The target is PTS glucose transporter subunit IIABC: MDFKVNTRVKEVGSDAIGFVKENMILFFGDMAPEDLRQYCFILNSHELYEEIQSGDLLSIDGYVYTIEEVGSVANENFKNLGHITLHFQYDESEILGGSIYLKEPLTHELHKDSIIAVKSASMQDKS

The starting nanobody, numbered sequentially rather than by an antibody scheme: QVQLQESGGGLVQPGGSLRLSCAASGTGTNLFFMGWYRQAPGKERELVASIVRERMIKYAESVEGRFTISRDNVKNTLYLQMNSLKPEDTAMYYCRDLETLSWGQGTQVTVSS

The predicted pose of the binder on its target:
Amino acid sequence: MDFKVNTRVKEVGSDAIGFVKENMILFFGDMAPEDLRQYCFILNSHELYEEIQSGDLLSIDGYVYTIEEVGSVANENFKNLGHITLHFQYDESEILGGSIYLKEPLTHELHKDSIIAVKSASMQDKS
Amino acid sequence: QVQLQESGGGLVQPGGSLRLSCAASGTGTNLFFMGWYRQAPGKERELVASIVRERMIKYAESVEGRFTISRDNVKNTLYLQMNSLKPEDTAMYYCRDLETLSWGQGTQVTVSS
């Protein structure tokens, strides 16, 4: 298994774009309560085959981002509920518990059917 | 870890006001994405207000115009100002960090004539 995460966006909440303007993406699994769905990109699945760690690579539709920091409950919330917050262009030392932090700025728009994947950096060394 | 502690609940007459407070402590939160929930007897817990930073504020239809969510970054405290209270606002009120999904302990609000 090459992926720690391999999923896709099933739905885009009505306010999810508002978080993108703040350099953030909120994910939630399809069990998301109605009151939280509006803020999130809803994932069709949330299997976590191995814990996400600093140094891992996140890809969104083939665009690759480096994971710098992982919050203390991020893996647990993703595994159980598909809930995790992405912060792009990270340059701050303090981290939030439910979040992962990405070095690079977000460079494209997410949409329904966007592909989300996480792999360890060693698995990306083929080039 | 995030620790959330509500206070400010109590007994109030219809038409009255209360201000709830939620003090946050521990690591992993800065009140970035917060909500107030309530649970009336025999009902499911429902979101009544949410806030992202100082900007994206939302209210349940049943409380809009009467309740105001706010935060004080210096005190690391979330507030819910509740005005024009009605008997149907009677519930246990909880704050929640919507980024970590952590709950507070709850504070009882009872609106009774």
């Amino acid at each position: 298994m090459d992926f720690k995460v391999n999923t896709r966006v099933k739905e885009v909440g009505s306010d999810a774009i508002g978080f993108v303007k703040e350099n953030m993406i909120l994910f939630f699994g399809d069990m998301a309560p109605e009151d939280l769905r509006q803020y999130c990109f809803i994932l069709n699945s949330h299997e976590l085959y191995e814990e996400i760690q600093s140094g891992d690579l996140l890809s969104i539709d083939g665009y690759v981002y480096t994971i710098e920091e992982v919050g203390s409950v991020a893996n647990e919330n993703f595994k159980n509920l598909g809930h995790i917050t992405l912060h792009f262009q990270y340059d701050e030392s303090e981290i939030l518990g439910g979040s992962i932090y990405l070095k690079e700025p977000l460079t494209h728009e997410l949409h329904k059917d966007s592909i989300i994947a996480v792999k360890s950096a060693s698995m990306q060394d083929k080039s | 870890q995030v620790q959330l502690q509500e206070s400010g609940g109590g007994l109030v007459q219809p038409g009255g006001s209360l201000r709830l407070s939620c003090a946050a402590s521990g690591t992993g939160t800065n009140l970035f994405f917060m909500g107030w929930y309530r649970q009336a007897p025999g009902k499911e817990r429902e979101l009544v207000a949410s806030i992202v930073r100082e900007r994206m504020i939302k209210y349940a239809e049943s409380v809009e115009g009467r309740f105001t969510i706010s935060r004080d970054n210096v005190k690391n405290t979330l507030y819910l100002q509740m005005n024009s209270l009605k008997p149907e606002d009677t519930a246990m009120y909880y704050c929640r960090d919507l980024e970590t999904l952590s709950w507070g302990q709850g504070t009882q609000v009872t609106v009774s004539s």

All structures and outcomes here are computed, not measured, and reflect how a structure prediction model rates each variant's interface.

Round 1 puts asparagine in place of the binder's Glu99, a CDR3 residue that rests against target Leu96 and Gly98 and hydrogen-bonds to Gly98 and Ser99. The variant ranks higher and becomes the template. Asparagine keeps everything but a bond to the target's Ser99 backbone, so shedding the negative charge may be what helps.

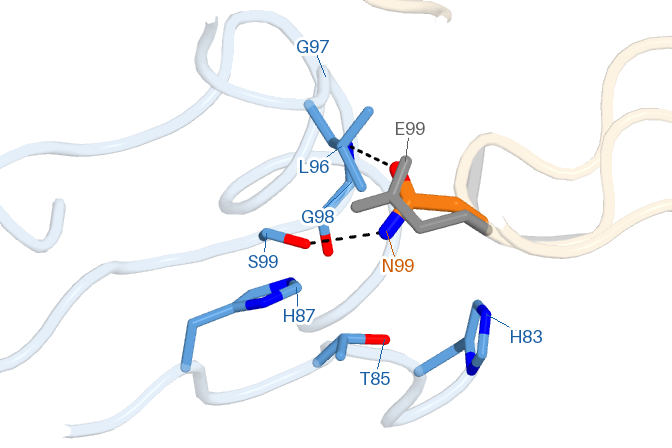
Asparagine (orange, new) in place of Glu99 (gray, old), with target residues including Leu96, Gly98 and Ser99 in blue. The close-ups each come from a single predicted structure, whose polar contacts are dashed; a bond that most other predictions lack is treated as absent in the text.

Round 2 tries alanine in place of Gly28 in CDR1 and tyrosine in place of Arg55 in CDR2. The glycine backbone bonds to target Glu94 and Gly97, and the arginine forms a salt bridge with target Glu22. The ranking hardly moves. Alanine only grazes the target and tyrosine leans on Glu22, suggesting the old bonds are dispensable.

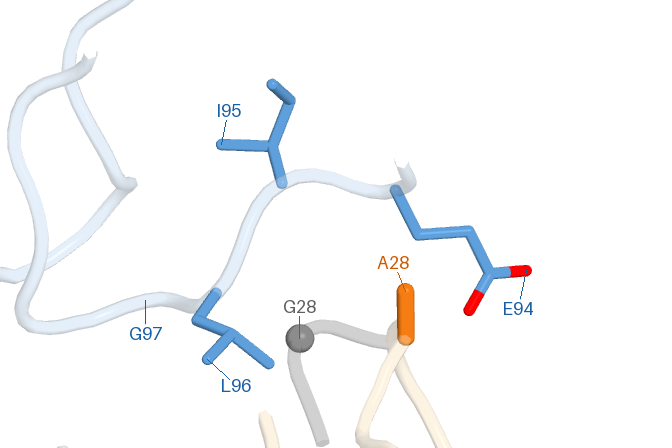
Alanine in place of Gly28, beside target Glu94 through Gly97.

Round 3 has phenylalanine in place of Thr100, which touches target Val73 and Gly97 and bonds through its backbone to Asn77. This is expected to hurt. The Asn77 bond disappears and binder Phe33 leaves target Phe19, perhaps because the bulky ring shifts the binder.

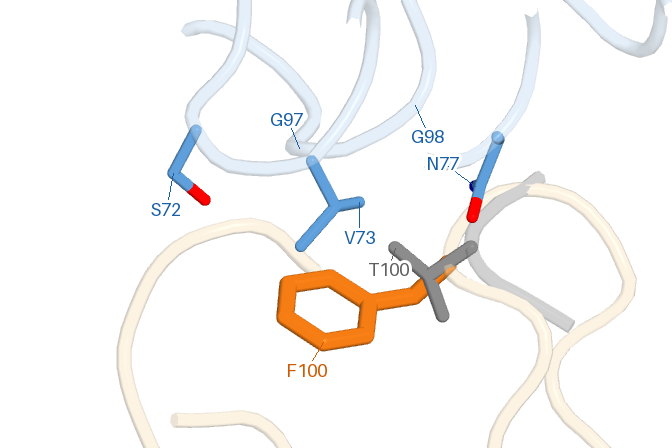
Phenylalanine in place of Thr100, near target Val73, Asn77 and Gly97.

Round 4 puts serine in place of Arg55, the partner of target Glu22. The design ranks about the same. Serine scarcely reaches the glutamate, so this salt bridge seems to add little.

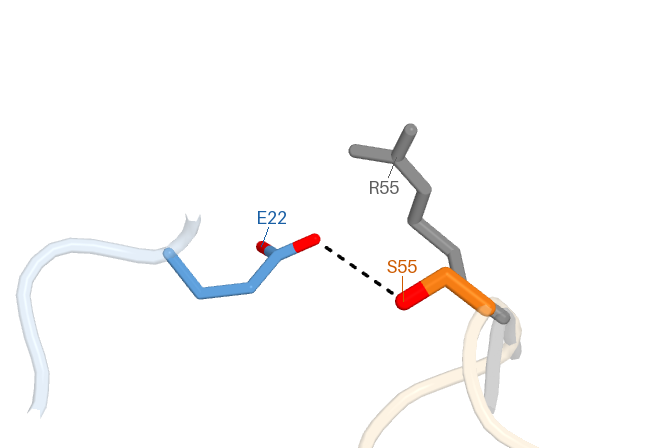
Serine in place of Arg55, with target Glu22.

Round 5 combines histidine in place of Val52 (CDR2), arginine in place of Leu98 (CDR3) and serine in place of Thr100. On the target, valine touches Phe19, leucine meets Leu36 and His83, and threonine meets Val73, Asn77 and Gly97. The combination ranks higher and is carried forward. His52 adds a hydrogen bond to target Glu22, while Arg98 keeps leucine's contacts and adds a salt bridge and hydrogen bond to target Asp35. Ser100 retains only the Asn77 bond. Pairing with the two acids plausibly outweighs some lost contact with target Tyr39, though no single substitution can be credited.

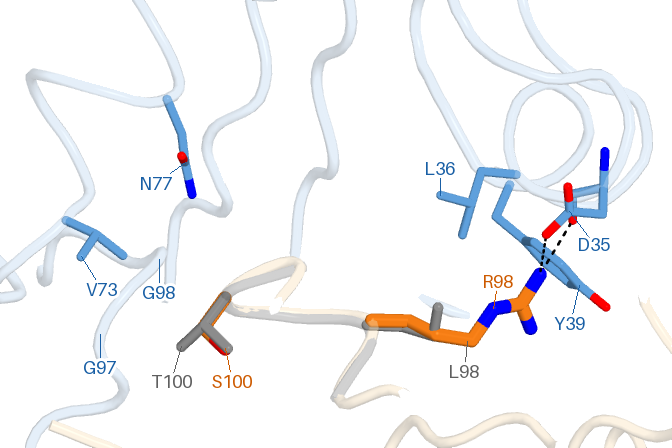
Arginine in place of Leu98 and serine in place of Thr100, near target Asp35, Leu36 and Asn77.

Round 6 tries lysine in place of Arg55, still paired with target Glu22. No real change is predicted. Lysine keeps the charge but finds no lasting contact, again suggesting the bridge is optional.

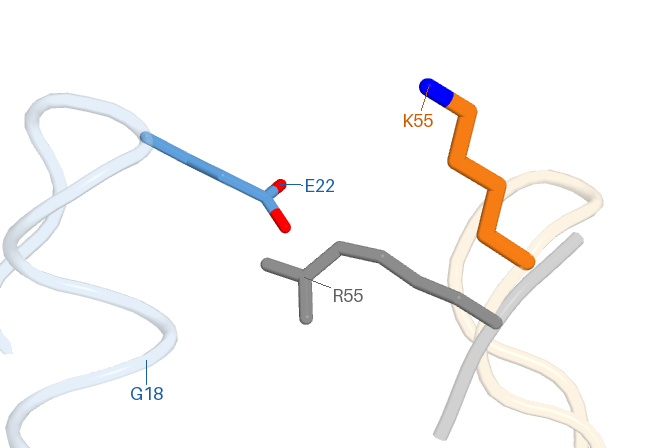
Lysine in place of Arg55, with target Gly18 and Glu22.

Round 7 returns to serine in place of Arg55, testing the same bridge on the current template. The ranking holds level. Serine has no stable partner, but binder His52 and Arg53 probably satisfy target Glu22 already.

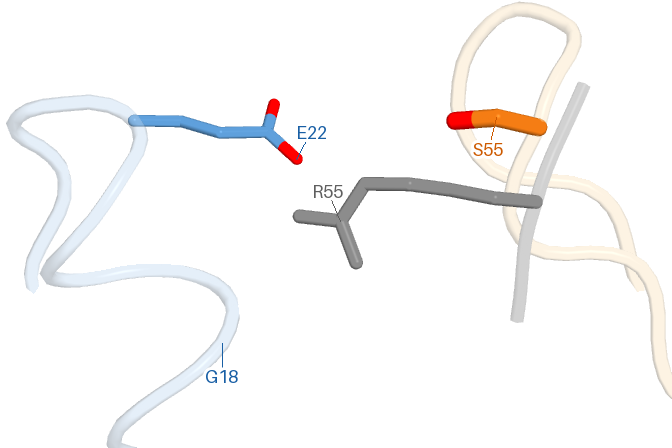
Serine in place of Arg55, with target Gly18 and Glu22.

Round 8 puts leucine in place of Arg55 and arginine in place of Ser100, which bond to target Glu22 and Asn77 respectively. The variant ranks far lower and cannot be placed reliably on the target. Given the tolerance at 55, crowding at 100 is the likelier cause.

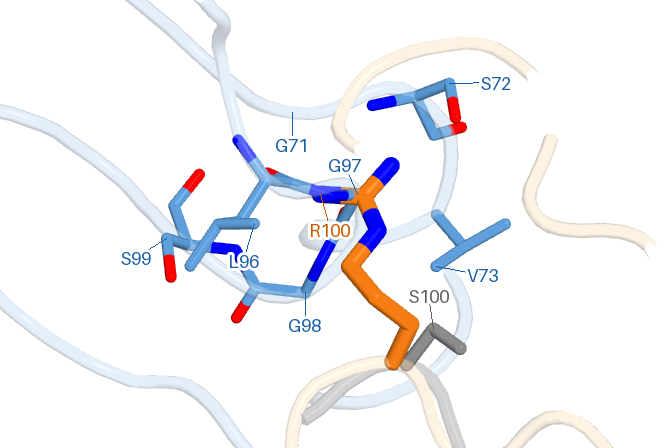
Arginine in place of Ser100, laid onto the template's pose near target Val73, Gly97 and Gly98.

Round 9 brings aspartate in place of Lys58 (CDR2) and prolines in place of Arg98 and Ser100. Lysine bonds to target Asp15 and Gln38, while the other two hold target Asp35, Leu36, His83 and Asn77. The set is expected to hurt badly, and no dependable complex emerges. Aspartate may repel Asp15, and prolines may distort a loop that bonds through its backbone.

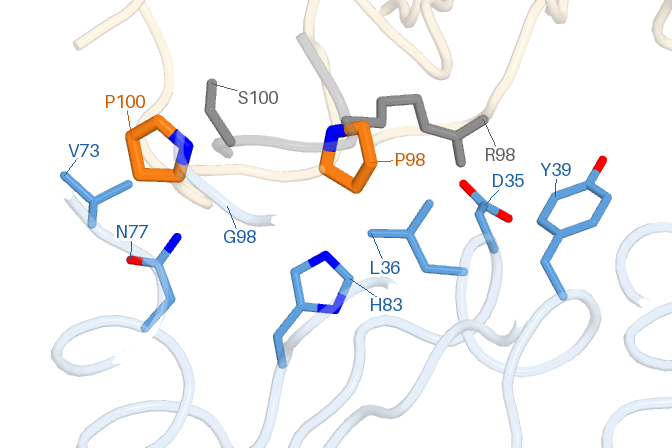
Prolines in place of Arg98 and Ser100, near target Asp35, Asn77 and His83.

Round 10 has leucine in place of Gly28, proline in place of Arg55 and asparagine in place of Arg98. The glycine skims the target loop around Leu96, and the arginines pair with target Glu22 and Asp35. The result is roughly a tie, and the template stays. Both bridges go, as does His52's hydrogen bond, but Leu28 settles against target Leu96 and the binder's Arg96 takes over Asp35, which may compensate.

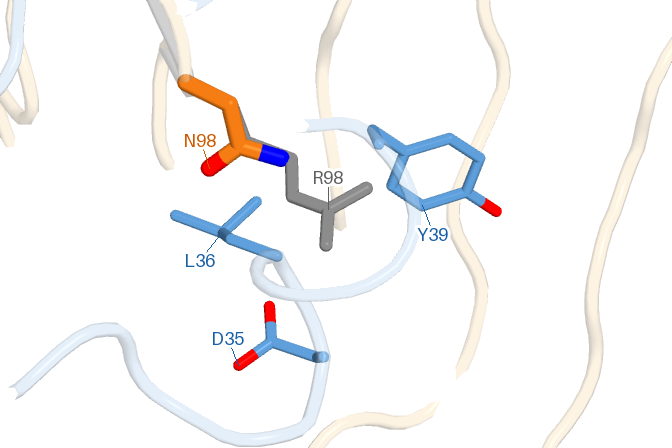
Asparagine in place of Arg98, with target Asp35, Leu36 and Tyr39.

Round 11 tries arginine in place of Asn30 (CDR1), leucine in place of His52 and phenylalanine in place of Arg98. Asparagine brushes target Leu96, and the other two bond to target Glu22 and Asp35. This design ranks lower. Arg30 gains nothing, and the hydrophobic replacements still touch target Phe19 and Leu36 but cannot bond to the acids, the probable cost.

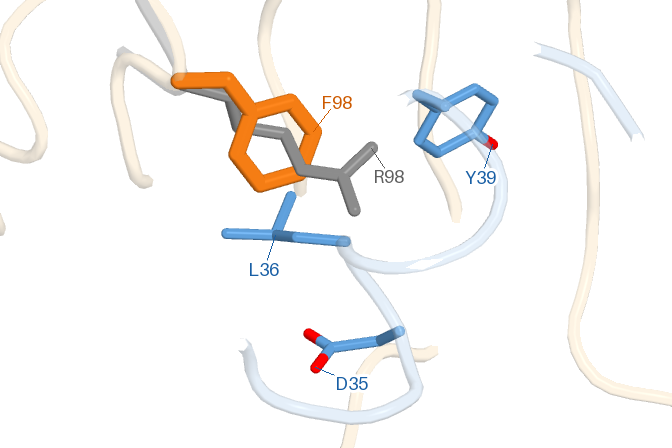
Phenylalanine in place of Arg98, with target Asp35, Leu36 and Tyr39.

Round 12 puts serines in place of Phe33 (CDR1) and Arg55, and threonine in place of Lys58. The ring nestles among target Phe19, Leu26, Leu36 and Tyr39, while the basic residues pair with target Glu22 and Asp15. The ranking falls steeply, with no trustworthy pose. Uncovering that hydrophobic patch, losing the Asp15 bridge, or both could be responsible.

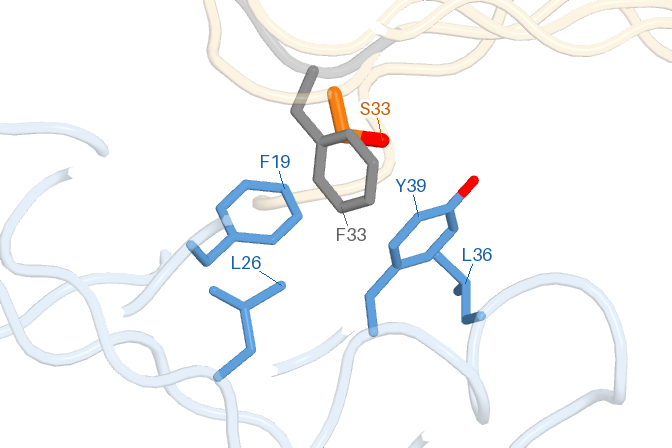
Serine in place of Phe33, laid onto the template's pose among target Phe19, Leu26, Leu36 and Tyr39.

Round 13 pairs leucine in place of Gly28, which lies lightly by target Leu96, with methionine in place of Arg98, the partner of target Asp35. It ranks far lower. Leu28 finds no steady contact, and Met98 keeps target Leu36 and His83 but drops Asp35. Unlike in round 10, no replacement bridge appears, though the contacts do not fully explain so large a fall.

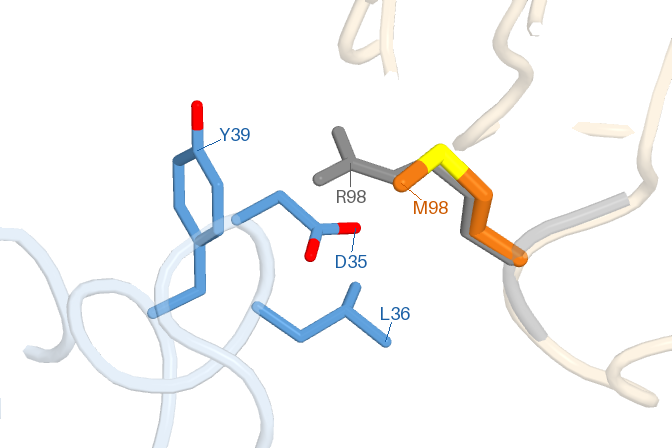
Methionine in place of Arg98, with target Asp35, Leu36 and Tyr39.

Round 14 tries aspartate in place of Asn99, which contacts target His83, Leu96, Gly98 and Ser99. The substitution is expected to hurt. Aspartate keeps these contacts and even adds a hydrogen bond to target Thr85. With shape nearly unchanged, the cost of partly burying a charge is a likely explanation.

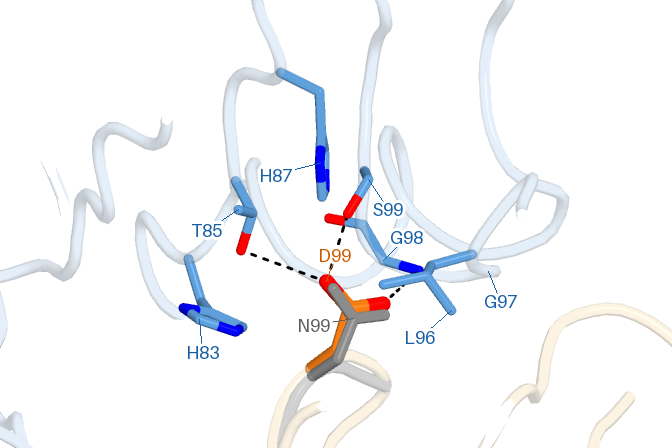
Aspartate in place of Asn99, near target His83, Thr85 and Ser99.

Round 15 puts glutamate in place of Asn99, amid the same target residues. It ranks below the template. Glutamate regains the bond to the target's Ser99 backbone, while binder Arg98 loses its bond to target His83. Negative charge again appears unwelcome here.

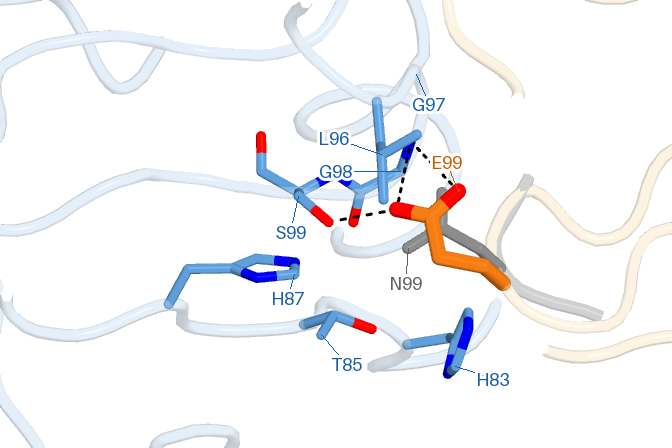
Glutamate in place of Asn99, near target His83, Gly98 and Ser99.

Round 16 combines arginine in place of Asn30, which grazes target Leu96, with methionine in place of Leu101 (CDR3), which rests on target His83. The pair is expected to help and becomes the template. Arg30 lies along Leu96 and forms a salt bridge with target Glu92, while flexible Met101 reaches target Phe28, Leu36 and Leu81 as well as His83. Either could contribute, although Arg30 makes no such bridge in round 11.

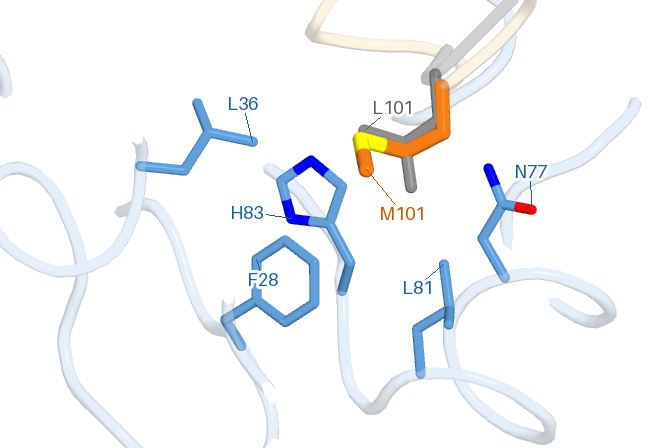
Methionine in place of Leu101, among target Phe28, Leu36, Leu81 and His83.

Round 17 has isoleucines in place of His52 and Arg98, the partners of target Glu22 and Asp35, and threonine in place of Met56 (CDR2), which covers target Phe19 and Tyr39. The variant ranks lower. The isoleucines keep their hydrophobic contacts but lose the acids, and Thr56 loses steady contact. Binder Lys58 also releases target Asp15 and Gln38, and Phe33 leaves target Phe19, so the cost is probably shared.

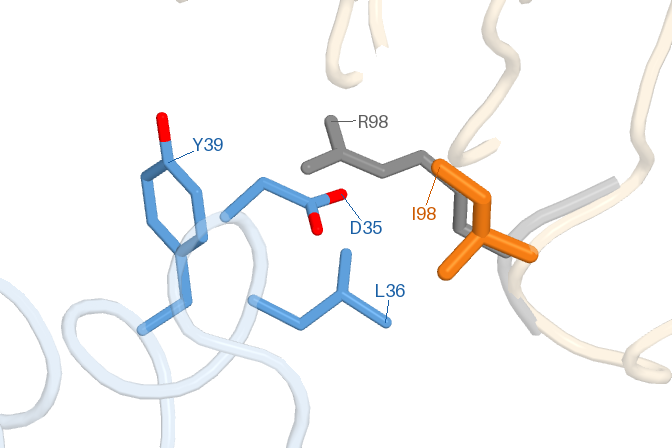
Isoleucine in place of Arg98, with target Asp35, Leu36 and Tyr39.

The best design is the template from round 16, which ranks far higher than the start and carries Arg30, His52, Arg98, Asn99, Ser100 and Met101: QVQLQESGGGLVQPGGSLRLSCAASGTGTRLFFMGWYRQAPGKERELVASIHRERMIKYAESVEGRFTISRDNVKNTLYLQMNSLKPEDTAMYYCRDRNSMSWGQGTQVTVSS

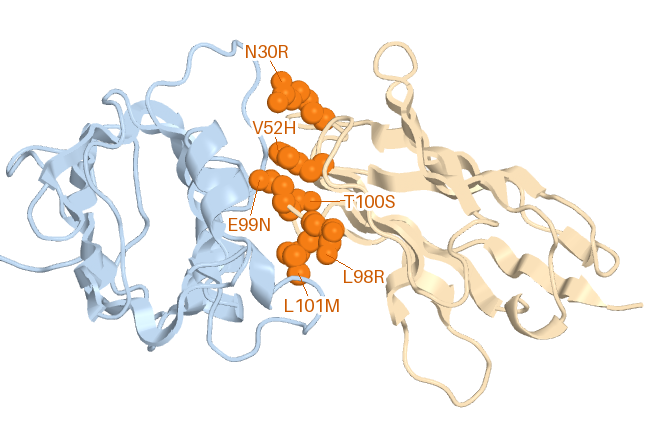
The final complex, with the target pale blue, the binder pale orange and side chains that differ from the start as orange spheres.

The predictions favor a binder that covers this target's hydrophobic patch and answers the acids around it. Binder Phe33 and Met56 supply large nonpolar side chains over target Phe19 and Tyr39, and Met101 extends the coverage toward target Phe28 and Leu81. Around them, basic or hydrogen-bonding residues suit the target's carboxylates: binder Arg98 for Asp35, His52 for Glu22, Lys58 for Asp15 and Arg30 for Glu92. All of these assignments rest on combined substitutions.

Single substitutions favor neutral asparagine over either acid at binder position 99, argue for a small residue at 100, and show that 55 tolerates change. The predictions discourage bulk at 100 and, less cleanly, prolines in CDR3, shrinking Phe33, and hydrophobic replacements at 52 and 98 that give up bonds to the target's acids.